A helical minibinder against Arboricoccus pini phosphohistidine phosphatase

The starting design was a 73-residue minibinder that laid two helices and their connecting loop against the target, phosphohistidine phosphatase from Arboricoccus pini.

Target sequence: MAVTVRRLLLLRHAKSSWDDRDLADHTRPLALRGRTAAQTMGQFIKSQGLMPDRVLSSDSCRTRQTAEIVLGIQDRMPSVEWLAGLYLASAWQILTIIGEQGGTASSLLVLGHEPGIGVLANVLAGTGNDAERAAMKKKFPTTSLAIIEFRIDRWLEIAVGEGQLIRFVRPRDLAA

Starting design: MKEEEKEKEEERKRFKKHWKKLKPKIIPAMKKLIKEYEEELKNGDSDDADELKKELAALKESLKEILKLARSQ

Co-folded model of the target and the binder:
């Protein structure tokens, strides 16, 4: 049957700064190299027409700064929900939030942290390019993006192994 | 009001069923990732060493919680 194709974008925040090792983790900002990688990923999202309808983001400093850069490049701002529940969330916590808060978005970006982001991407993607799936299983670097599509009418229907990995993109994949 | 609460309860039941299927698949992935993080830290001066240490600690804590939940099922 024809059902809606819903697109999930899983983005790991950009590289954190450890110049001040005594910062509370929630307040740790991006490193300069992280800001550059976020700009590159934002340009990729723009160039491919991948701007999400809705963003669910952890509320930490590094995820806010990543969102500011990535979303600031787009032609218009999507709605953004800042969620304490995504801060260092496990894969199952992220999946729960997607189901409960994805709403009517056709395209949903979740901006969060490893290891939850990477574990979730790997358990959701049941099909896709073998090399990209293997790369994603090995490592989910900072500022990396997984694009996974589901044939579901509602985000509550999201299920293990039923996603198709469209792309797994790392900042190094985009460097020229 | 009451209908909204009923919908939330059904959502929780659906996610609870979903998580039972998900947990056995997640545990091997988490254990594998722990090994890879430990290997990367052992190999020395990674640019991401401080971040990896934090993430490794979080991953180990998450694994502990999932294993606890798995035993209580």
């Amino acid at each position: 049957m024809a059902v809606t194709v819903r697109r999930l974008l899983l983005l790991r925040h950009a590289k954190s700064s450890w110049d001040d090792r005594d910062l509370a983790d929630h307040t740790r900002p991006l490193a300069l190299r992280g800001r550059t990688a976020a700009q590159t990923m934002g340009q990729f999202i723009k160039s491919q027409g991948l701007m999400p309808d809705r963003v669910l983001s952890s509320d930490s400093c590094r995820t806010r700064q990543t969102a500011e850069i990535v979303l600031g490049i787009q032609d218009r701002m999507p709605s953004v929900e800042w969620l304490a529940g995504l801060y260092l969330a496990s894969a199952w916590q992220i999946l729960t939030i997607i189901g409960e808060q994805g709403g009517t978005a056709s395209s949903l970006l979740v901006l969060g942290h490893e290891p939850g982001i990477g574990v979730l991407a790997n358990v959701l993607a049941g099909t896709g390019n073998d090399a990209e799936r293997a790369a994603m299983k090995k490592k989910f670097p900072t500022t990396s993006l997984a694009i996974i599509e589901f044939r579901i009418d509602r985000w509550l229907e999201i299920a293990v192994g039923e996603g198709q990995l469209i792309r797994f993109v790392r900042p190094r994949d985009l460097a020229a | 009001m009451k209908e909204e609460e009923k919908e939330k309860e059904e959502e929780r039941k659906r996610f609870k069923k979903h998580w039972k299927k998900l947990k056995p698949k997640i545990i091997p992935a988490m254990k594998k990732l722990i090994k890879e993080y430990e290997e990367e830290l052992k190999n020395g001066d990674s640019d991401d060493a401080d971040e990896l240490k934090k993430e490794l600690a979080a991953l180990k804590e998450s694994l502990k919680e999932i294993l606890k939940l798995a035993r209580s099922q």

The binder's first helix set F15, W19, L22 and I26 against a largely hydrophobic target surface that included W92, L95, V119 and L156. The loop and the start of the second helix faced a more charged region around target R12, K15, R21 and D25. All structures here were predicted, and every verdict on binding was computed from them rather than measured.

The first design combined L22→I and K54→N. Binder L22 had rested against target L95, V123 and V160, while K54 formed a salt bridge with target D25. The pair ranked about level with the start, which remained the current lead. I22 met target W92 instead, and N54 hydrogen-bonded to D25, so gains and losses may have balanced.

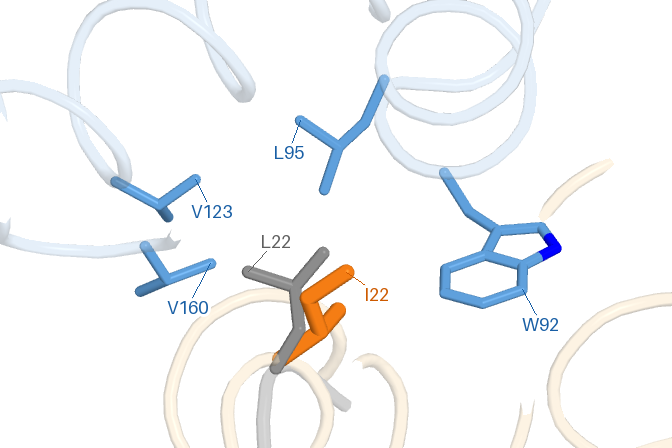
L22→I beside target W92, L95, V123 and V160, with the old side chain in gray, the new one in orange and target residues in blue. These views use one predicted model apiece and draw its polar contacts as dashes; the text goes by what most predictions agree on, which may be fewer bonds.

Next, K54→F replaced the same lysine, and I66→Y changed a residue lying against target W92. The calculation favored this design, and it became the current lead. F54 contacted target W18, D25 and L88, while Y66 packed against target S90 and W92, hydrogen-bonding to S90 and the W92 backbone. The rings probably covered more surface, though their separate contributions were unresolved.

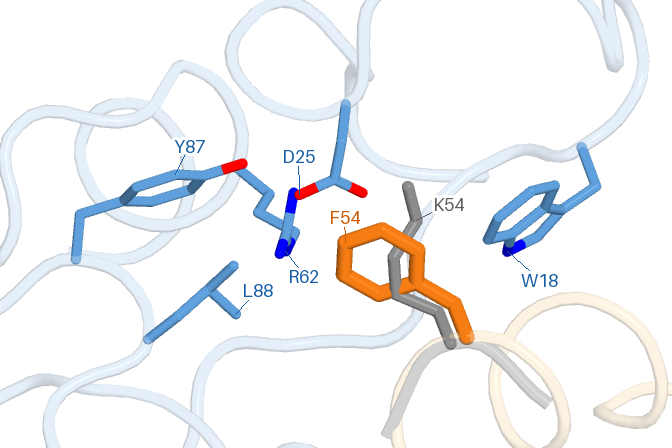
K54→F among target W18, D25, R62, Y87 and L88.

R14→L and I26→L altered first-helix residues that touched target L156 and V119, respectively. The ranking hardly moved, and neither was kept. L14 still reached L156, while L26 only grazed target A91, W92 and V119, suggesting no better fit for leucine there.

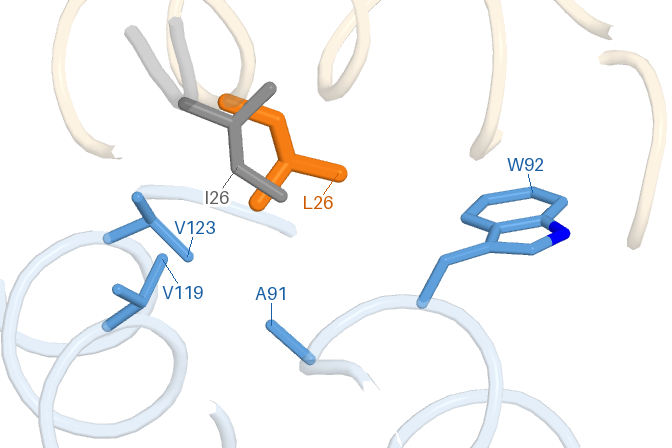
I26→L near target A91, W92, V119 and V123.

In the design carrying Y37→W and A58→I, the old tyrosine had only brushed target E114, and the alanine had no regular partner. The result was a better predicted binder and took over as the current lead. Both new side chains settled against target P115, whose nonpolar ring plausibly suited the added hydrophobic bulk.

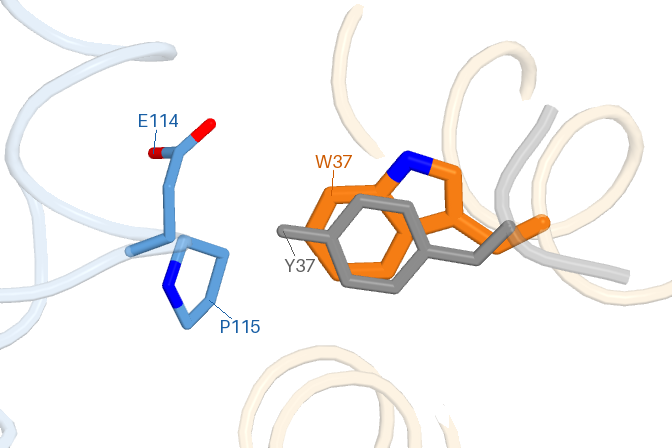
Y37→W beside target E114 and P115.

W37→F then changed just the tryptophan on target P115. This ranked worse, so W37 stayed. Phenylalanine lost the proline contact and only skimmed target E114, as tyrosine had, which suggested that the larger indole was needed to span the gap.

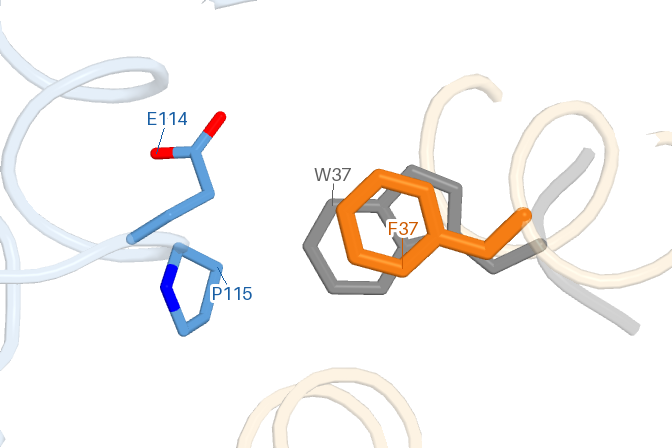
W37→F beside target E114 and P115.

E7→V came together with S62→D. Binder E7 had no consistent contact with the target, and S62 lightly touched target S90. The pair was expected to enhance affinity, and both joined the current lead. D62 sat more firmly against S90, binder E51 gained a hydrogen bond to target S16, and V7 remained without a partner. The contacts pointed toward position 62, but neither replacement was tested alone.

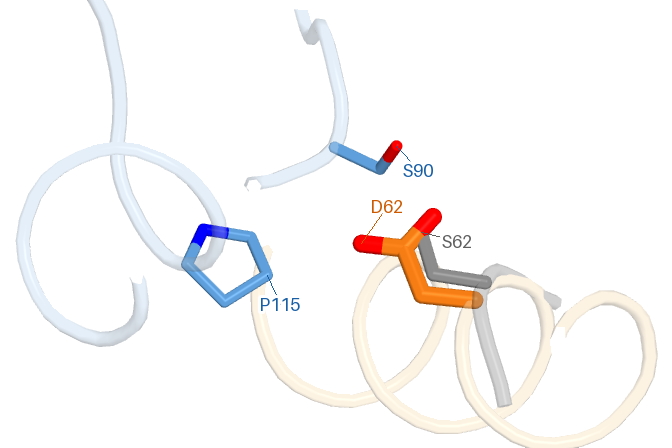
S62→D near target S90 and P115.

F15→E and L33→F replaced a ring resting on target W92 and a leucine at the fringe of target V119. This design was disfavored by the calculation and dropped. F33 reached target V119, N122 and K137, but E15 kept only a glancing contact with target L156. Putting a charge in place of a hydrophobic ring may have cost more than F33 added.

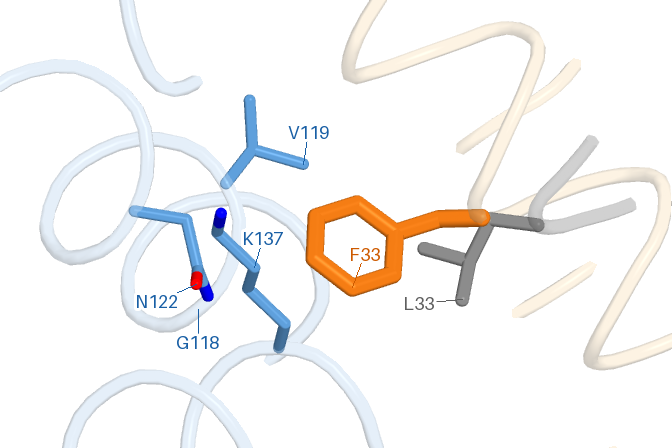
L33→F among target G118, V119, N122 and K137.

The single replacement D50→Y removed an aspartate that lay on target W18 and paired with the charge of target R21. Predicted binding was essentially unchanged, and the current lead stood. Tyrosine touched both residues and hydrogen-bonded to R21, apparently an even trade.

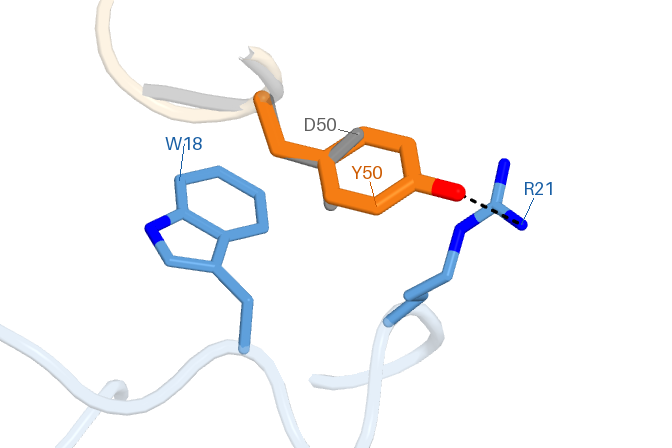
D50→Y beside target W18 and R21.

L22→I returned, now with D47→E. In the current lead, L22 contacted target W92, V123 and V160, and loop residue D47 only grazed target K15 and R33. The calculation had no real preference, so neither was adopted. E47 formed a salt bridge with R33 while I22 lost V123, changes that may have offset each other.

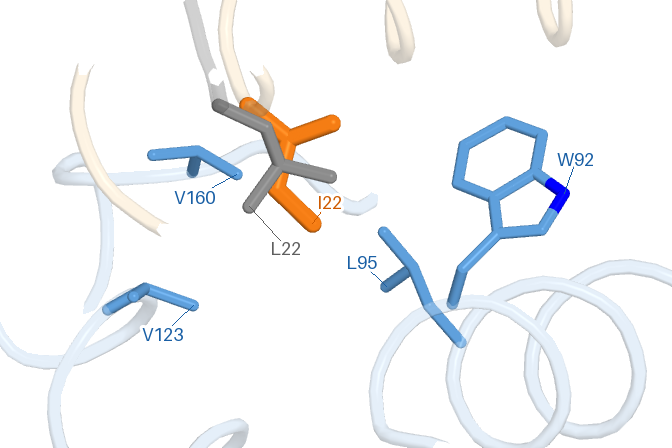
L22→I among target W92, L95, V123 and V160.

Another design joined F15→R to E55→F. Binder F15 had leaned on target W92, while E55 formed a salt bridge with target R12 and touched target E114. It was a poorer predicted binder and was set aside. The binder shifted on the target, with R15 against target E100 and L156, and F55 against target E114 and P115. Losing either the aromatic contact or the salt bridge could have been responsible.

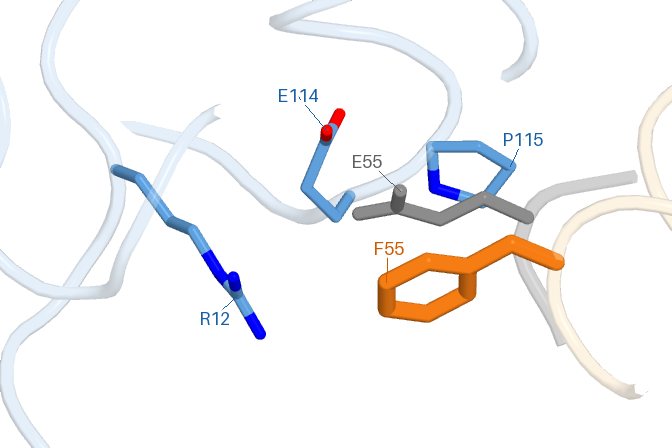
E55→F near target R12, E114 and P115, with the old binder overlaid on the new pose.

E40→A and D47→Y took away two acids, the first paired with target K139 and the second loosely near target K15 and R33. Together they were expected to reduce affinity, and the current lead was retained. Y47 lay against R33 and hydrogen-bonded to it, but A40 had no lasting contact. The missing salt bridge, or less negative charge facing these basic residues, was a plausible cause.

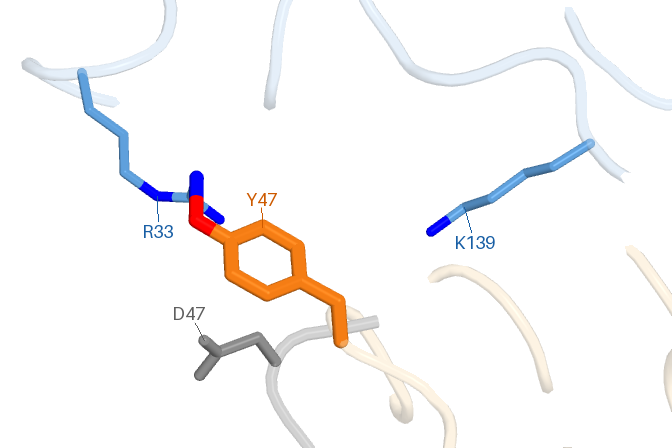
D47→Y with target R33 and K139, the old binder superimposed on the new pose.

D47→Q and D50→T changed that loop aspartate again, along with the one engaging target W18 and R21. The design ranked worse and was discarded. Q47 scarcely reached target R33, and T50 kept W18 without the salt bridge to R21. Neutralizing both acids may have weakened the attraction to this basic region.

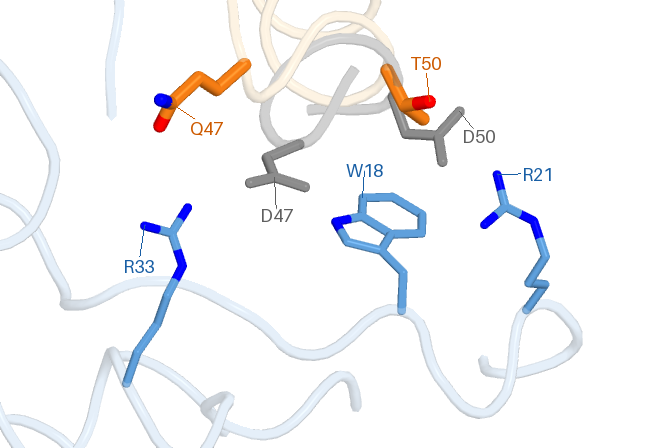
D50→T and D47→Q near target W18, R21 and R33.

K21→Y replaced a binder lysine that touched target V160 and formed a salt bridge with target E162. It ranked alongside the current lead and was not carried forward. The ring spread over target V123, V160 and G161, perhaps making up for the lost charge pair.

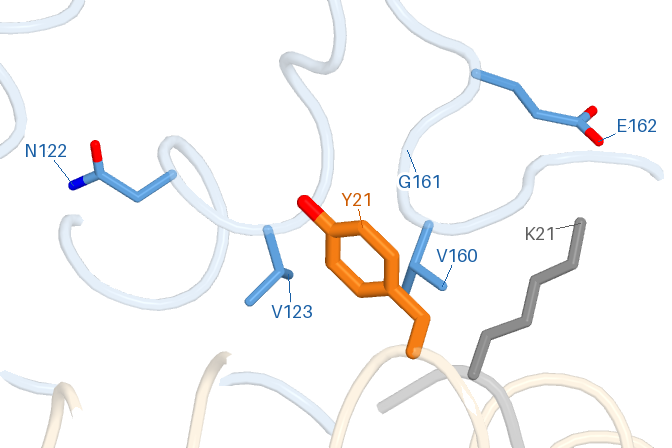
K21→Y among target N122, V123, V160, G161 and E162.

D50→A trimmed the aspartate facing target W18 and R21 to a methyl side chain. The prediction stayed about the same, and D50 was kept. Alanine still touched W18, so the salt bridge to R21 appeared dispensable. This suggested that the earlier setback with D47→Q and D50→T arose from position 47, from threonine itself or from losing both charges at once.

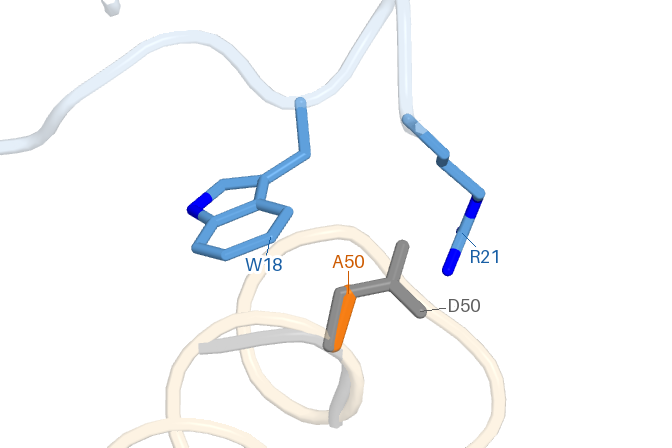
D50→A beside target W18 and R21.

R14→L was then paired with M30→S. The arginine had rested on target L156, and the methionine had no stable target contact. The calculation favored the combination, making it the current lead. L14 stayed on L156 and S30 found no partner, while binder Y66 and L69 gained packing against target S90 and W92, respectively. Since R14→L had brought no gain alongside I26→L, the accompanying replacement seemed to matter, but the local contacts did not explain how.

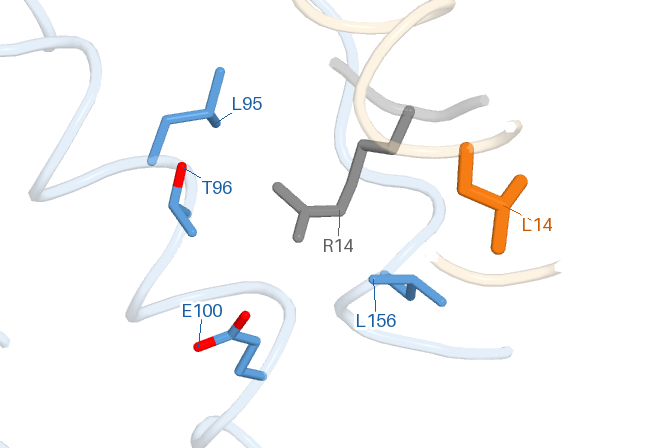
R14→L near target L95, T96, E100 and L156.

L14→M exchanged the new leucine on target L156 for methionine. This design ranked better and became the current lead. M14 kept that contact, while binder E11, F15 and H18 gained contacts with target L156, G99 and E157, respectively. The flexible, unbranched, nonpolar side chain may have let this stretch of helix settle closer.

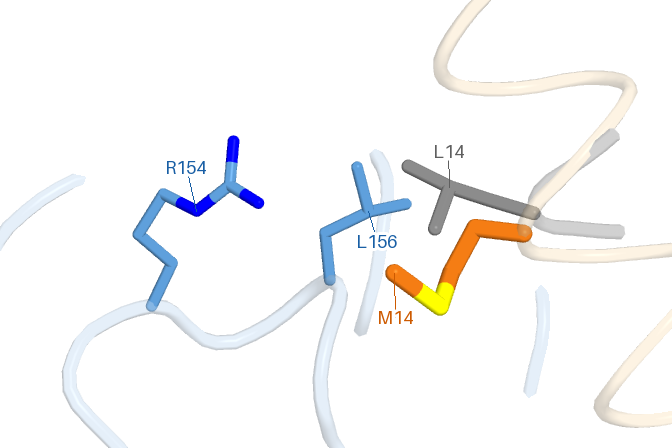
L14→M beside target R154 and L156.

That design was the best overall and ranked far better than the start, with a confidently predicted interface. It carried E7→V, R14→M, M30→S, Y37→W, K54→F, A58→I, S62→D and I66→Y.

Final design: MKEEEKVKEEERKMFKKHWKKLKPKIIPASKKLIKEWEEELKNGDSDDADELKFELAILKEDLKEYLKLARSQ

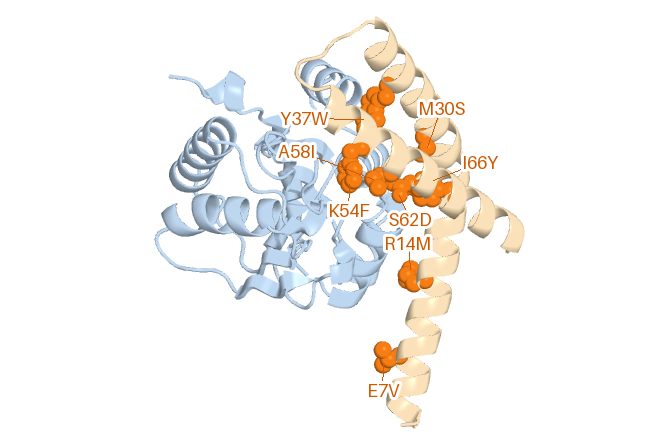
The whole final complex, with the target in pale blue, the binder in pale orange and side chains that differ from the start as orange spheres.

Taken together, the predictions favored hydrophobic and aromatic coverage along both binder helices. Methionine was preferred to leucine at binder position 14, against target L156, and binder F15, W19, L22, Y66 and L69 surrounded target W92. Target P115 was best met by tryptophan at binder position 37, accompanied by isoleucine at 58. Phenylalanine at 54 against target W18 and L88, and aspartate at 62 and tyrosine at 66 by target S90, were each favored as part of a pair.

The preferred designs also kept binder acids E40, D47, E51 and E55 near the target's basic residues, whereas binder position 50 tolerated alanine or tyrosine and position 21 tolerated tyrosine. The predictions argued against a smaller ring at 37. Less certainly, because these replacements came in pairs, they also argued against a charged residue at 15 and against removing the acids at 40, 47 or 55.